The binder covered a surface of shikimate kinase from Listeriaceae where several helices and the loops between them come together, mixing hydrophobic side chains with charged ones. The binder itself was a helical miniprotein of 80 residues.

The target sequence: MNQIVLTGFMGAGKSTVGKILAEKLRLPLIDIDTEIQSEHQISITEIFANLGEPVFRTIEHQTLTSALLKDAVISTGGGIILSNDNRSILESADFVVYLKTSPNTFLARLKGDTTRPLIQEKSREEIISLFESRTKLYEGVAHLILETDELTPEEIANQIKQDFEIRKEQA

The starting binder: SAESESYELFFDFLIPLDYIIDSGDLAPDLLIKAFVRYFKQMNDDEVKKEFLDFFIDFLRNDEDVDFTEEHYQELMRKVQ

All the structures and binding outcomes here were computed by a prediction model, and none was measured at the bench. Each trial made one substitution in the reference, meaning the best binder so far, beginning with the starting design.

## Trial 1: L14→P

In the binder's first helix, L14 rested against target F106, L110 and I127. With proline there, predicted binding was greatly reduced. The binder could no longer be placed reliably on the target, probably because proline both disrupted the helix and removed a hydrophobic anchor.

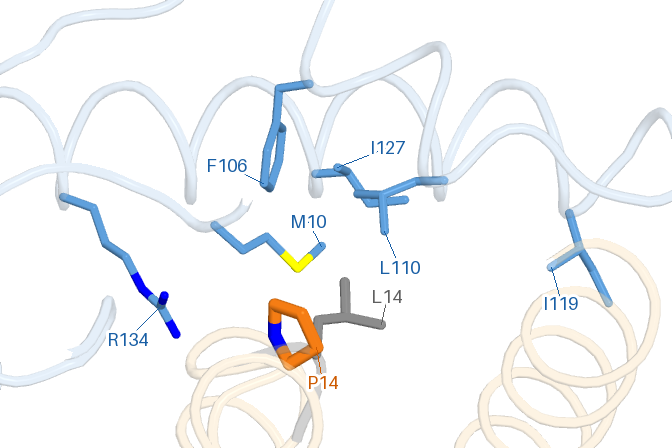
Binder L14→P near target F106, L110 and I127, with the old side chain gray, the new one orange and target residues blue. These views use one predicted model apiece and draw its polar contacts as dashes; the text follows the consensus of the predictions, so the two can differ.

## Trial 2: E8→W

Earlier in that helix, E8 touched target L130. The tryptophan variant was expected to be a weaker binder. Its ring reached both L130 and R134 of the target, so extra contact was not enough; an acid may have been the better neighbor for that arginine.

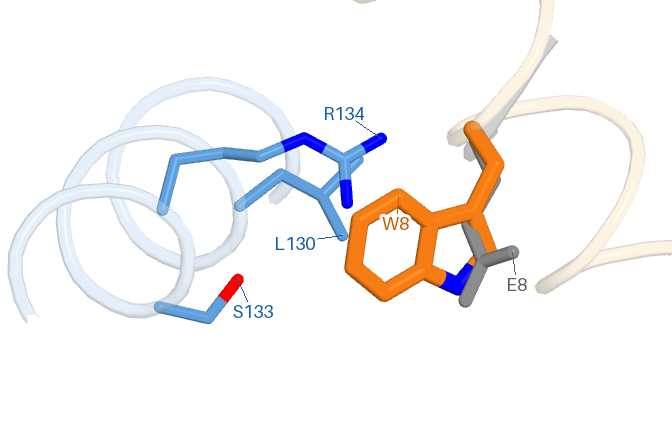
Binder E8→W beside target L130, S133 and R134.

## Trial 3: D22→E

Binder D22 formed a salt bridge with target R109. Lengthening it to glutamate left predicted binding essentially unchanged. The bridge survived, suggesting that the flexible arginine could accommodate either acid.

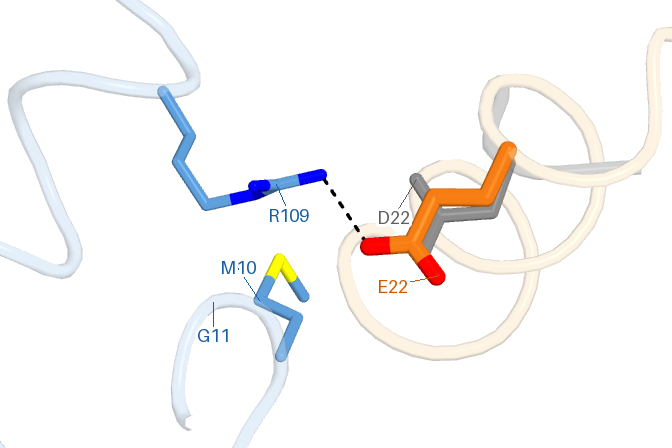
Binder D22→E with target M10, G11 and R109.

## Trial 4: D12→E

Another first-helix acid, D12, paired with target R134. Glutamate here was predicted to be tolerated. It lost the salt bridge and sat near the like charge of target E53, which hinted that the original pairing contributed little overall.

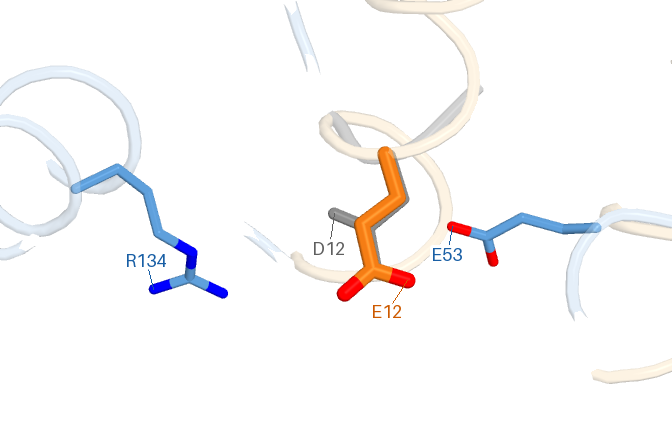
Binder D12→E with target E53 and R134.

## Trial 5: R37→Y

On the binder's second helix, R37 hydrogen-bonded to the backbone of target A49 and N50 and lay against G52. Tyrosine was predicted to be damaging. It only grazed target E53 and P54, and its rigid ring probably could not follow arginine's path to the end of that target helix.

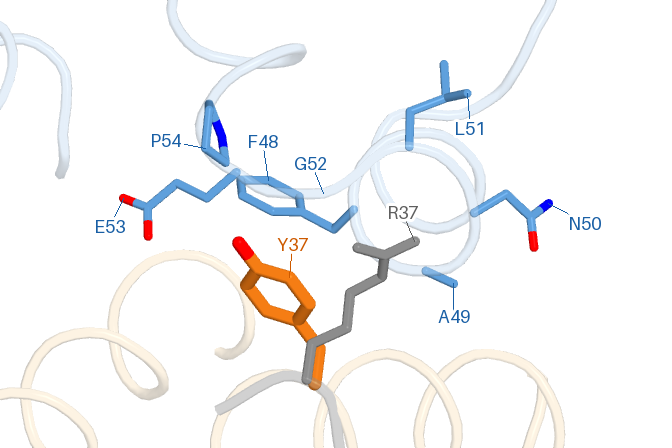
Binder R37→Y along the target stretch from F48 to P54.

## Trial 6: D57→E

From the binder's third helix, D57 made a salt bridge to target R116. Predicted binding stayed about level with glutamate. The longer side chain gave up the bridge and leaned on target L118, perhaps an even exchange.

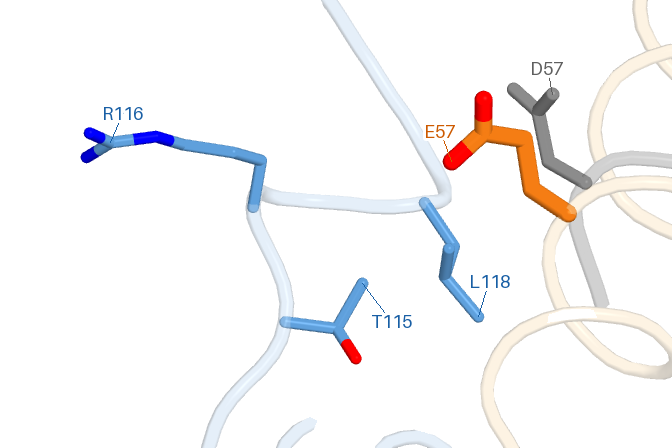
Binder D57→E near target T115, R116 and L118.

## Trial 7: D12→R

This substitution reversed the charge of binder D12, the partner of target R134. The variant was expected to be a much stronger binder, and it became the reference. R12 bridged to target E53 and touched L82, despite the nearby positive charge of target R57. Meanwhile binder E8 left target L130 to pair with R134. The likely benefit was that both E53 and R134 on the target now had oppositely charged partners, which neither acid at position 12 had achieved.

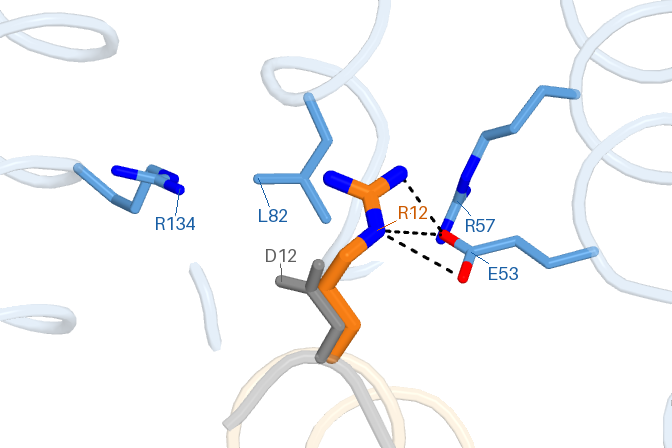
Binder D12→R among target E53, R57, L82 and R134.

## Trial 8: D18→L

In the reference, now carrying R12, the first-helix residue D18 touched target M10 and formed a salt bridge with R109. Leucine was predicted to be tolerated. It nestled among target M10, F106, R109 and L110, where hydrophobic contact apparently made up for the lost charge pair.

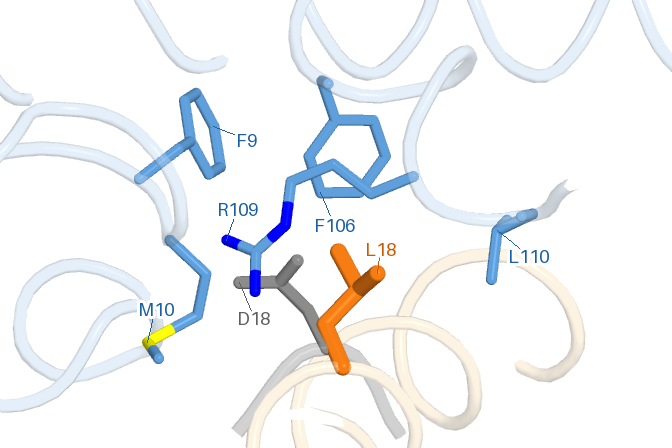
Binder D18→L with target M10, F106, R109 and L110.

## Trial 9: R37→S

Binder R37 lay along target L51 and G52 in this reference. Shortening it to serine reduced predicted binding. Serine made only a glancing contact with target F48. Taken with the tyrosine result, this suggested that the site called for arginine's long, flexible reach.

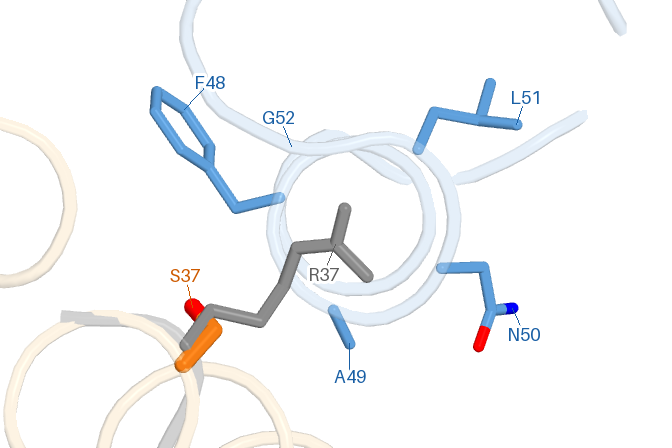
Binder R37→S beside target residues F48 through G52.

## Trial 10: E8→D

Binder E8 now held the salt bridge to target R134. With aspartate, predicted binding was about the same. The shorter acid kept the bridge, so charge seemed to matter more than length.

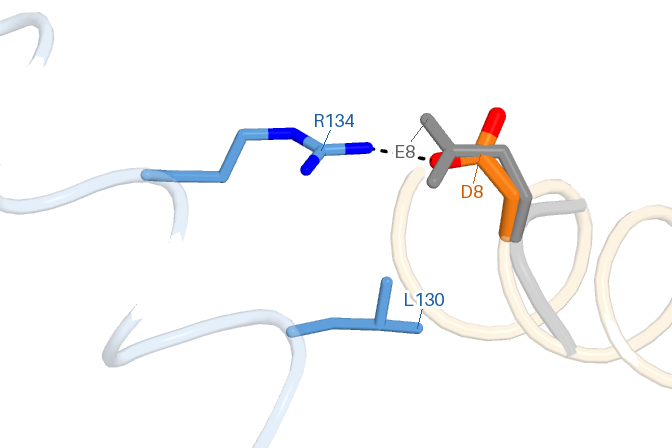
Binder E8→D near target L130 and R134.

## Trial 11: N61→L

In the binder's third helix, N61 scarcely reached target L118. The change to leucine was predicted to be neutral. It made fuller contact with that target residue, but perhaps lay too near the rim of the interface to matter.

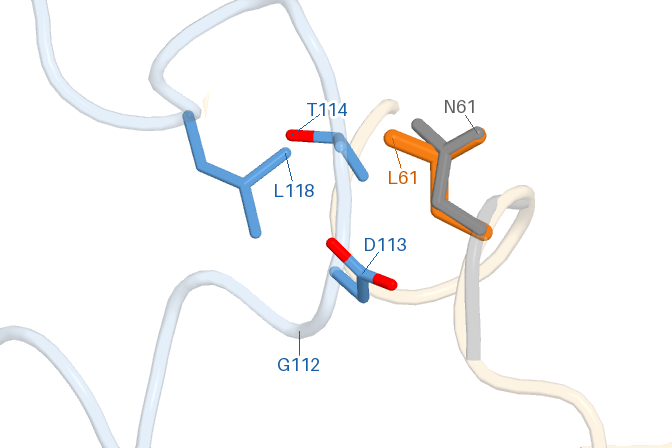
Binder N61→L with target G112, D113, T114 and L118.

## Trial 12: E8→R

Here arginine replaced binder E8, the acid paired with target R134. Predicted binding was reduced. Two positive charges now faced each other where the bridge had been. Together with the tryptophan and aspartate variants, this pointed to a preference for negative charge at position 8.

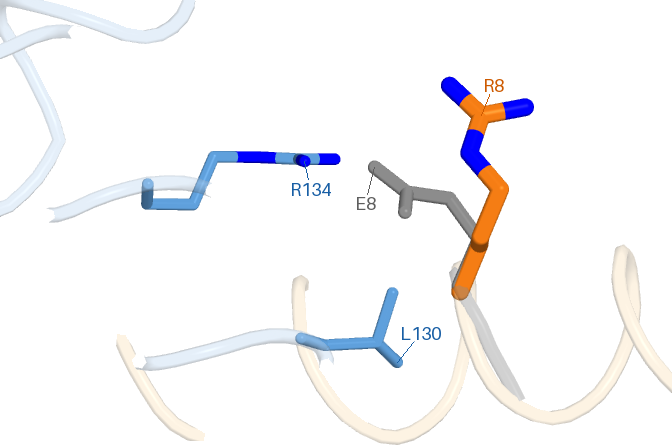
Binder E8→R beside target L130 and R134.

## Trial 13: A34→E

A34, on the binder's second helix, sat against target F48 and A49. Glutamate was predicted to be severely damaging. It kept both contacts and even hydrogen-bonded to the backbone of target A49, but binder R12, L14 and I15 lost contacts elsewhere. A larger, charged group in this snug spot probably paid for shedding water and shifted the first helix.

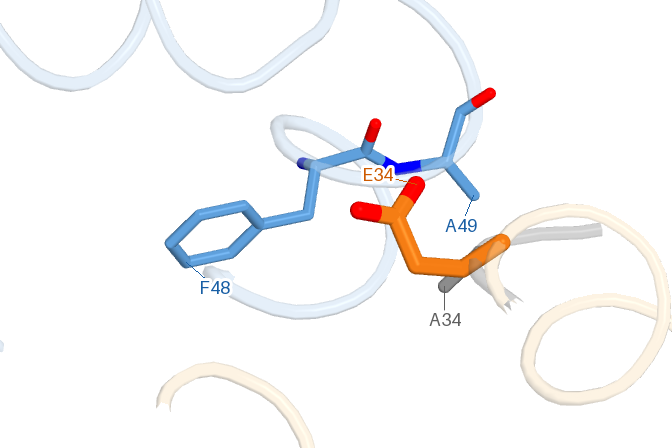
Binder A34→E against target F48 and A49.

## Trial 14: F10→W

Binder F10, in the first helix, contacted target I119 and I127. Tryptophan left predicted binding much as it was. The larger ring kept both partners and added target S123, while some contacts elsewhere slipped away. Either aromatic seemed able to cover this patch.

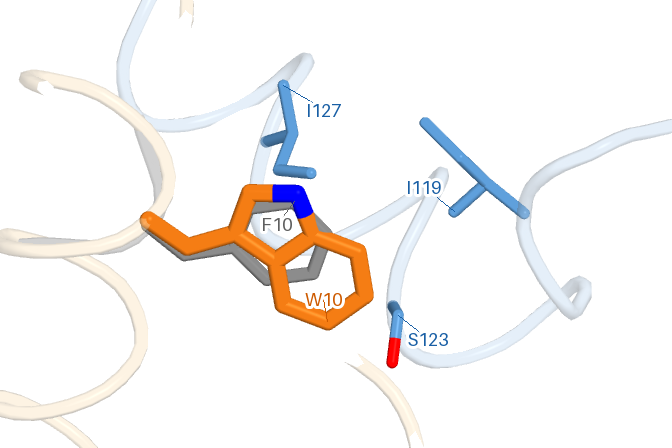
Binder F10→W with target I119, S123 and I127.

## Trial 15: Y7→L

One turn earlier, binder Y7 lay across target S123 and E126. The leucine variant was expected to bind more weakly. Leucine touched the same residues, so the local contacts did not explain the result. Binder F11, L14 and F58 lost hydrophobic contacts, however, and the ring may have helped to seat the binder.

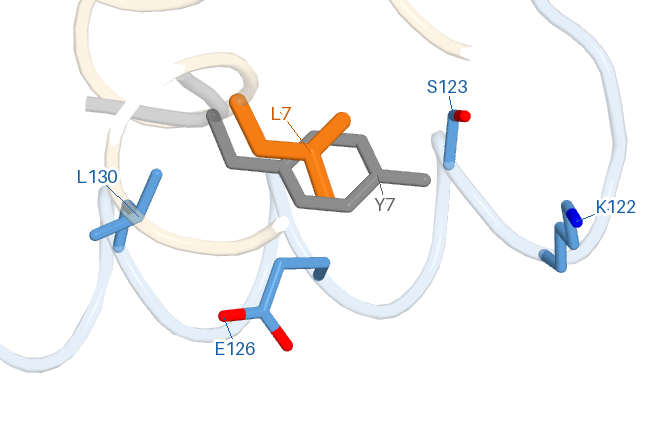
Binder Y7→L near target K122, S123, E126 and L130.

## Trial 16: I15→L

Midway along the binder's first helix, I15 met target F9 and G78. Its isomer leucine was predicted to be tolerated. It stayed on target F9 and reached G79, L82 and F106, suggesting that this hydrophobic site accepted either branching pattern.

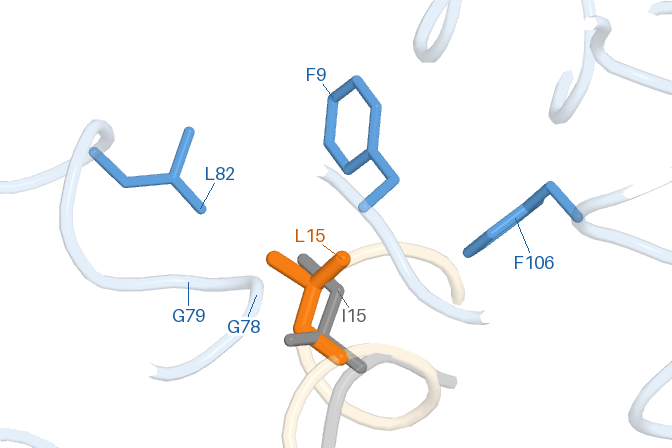
Binder I15→L among target F9, G78, G79, L82 and F106.

## Trial 17: D18→E

This substitution lengthened binder D18, which touched target M10 and paired with R109. Predicted binding was effectively unchanged. Glutamate kept those interactions, reached target F106 and hydrogen-bonded to the backbone of target M10 and G11. As with leucine, the position appeared to allow several comparable arrangements.

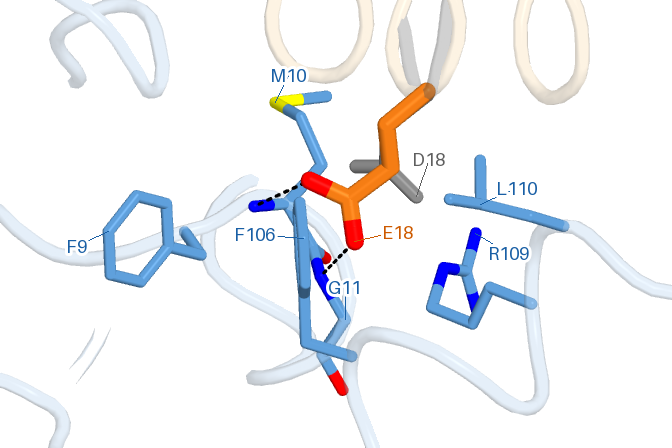
Binder D18→E with target M10, G11, F106 and R109.

## Trial 18: Y19→E

Next along the helix, binder Y19 contacted target D33 and I44 and hydrogen-bonded to Q37. Glutamate improved predicted binding, and this variant became the reference. E19 formed a salt bridge with target R57, touched G77 and accepted a hydrogen bond from the G79 backbone. These gains presumably outweighed its closeness to the target acids D33 and E60.

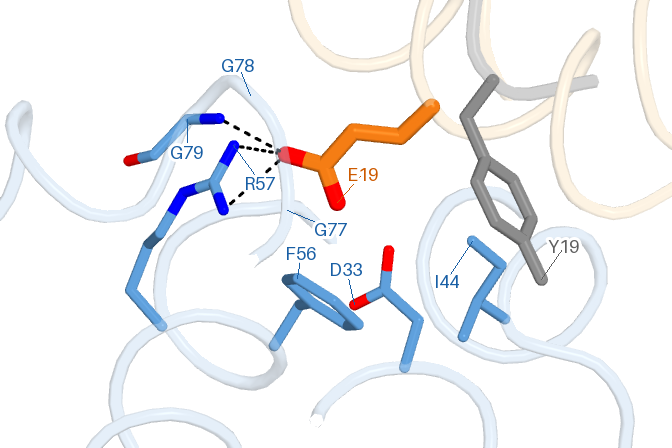
Binder Y19→E among target D33, I44, R57, G77 and G79.

## The design and its target

The best design overall carried D12→R/Y19→E and was expected to be a much stronger binder than the starting one.

Its sequence: SAESESYELFFRFLIPLDEIIDSGDLAPDLLIKAFVRYFKQMNDDEVKKEFLDFFIDFLRNDEDVDFTEEHYQELMRKVQ

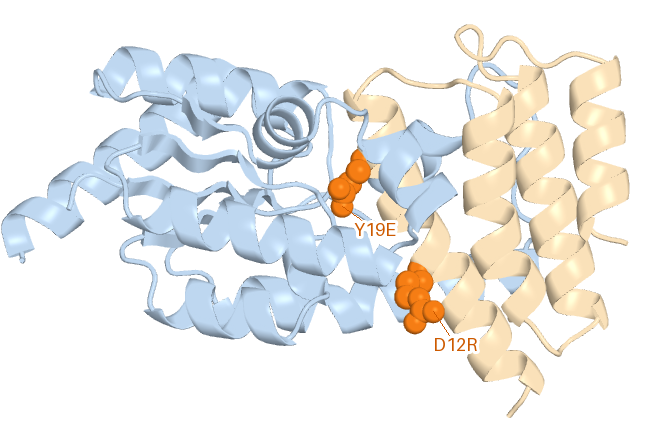
The whole final complex, with the target pale blue, the binder pale orange and the side chains of D12→R/Y19→E as orange spheres.

So what did this target want from a binder? The predictions favored a hydrophobic face on an unbroken first helix. Binder F10, F11, L14 and I15 covered target F9, L82, F106, L110, I119, I127, L130 and F131, with tyrosine preferred over leucine at binder position 7. On the second helix, they favored a small alanine at 34, against target F48 and A49, and a long arginine at 37.

Around that core, the predictions favored matched charges: an acid at binder position 8 for target R134, arginine at 12 for target E53, and glutamate at 19 for target R57 and the neighboring glycine loop. Binder positions 10, 15, 18, 22, 57 and 61 accepted the alternatives tried without predicted gain, even when contacts were added. The binder choices to avoid were proline at 14 and glutamate at 34 above all, followed by tryptophan or arginine at 8, tyrosine or serine at 37, and leucine at 7.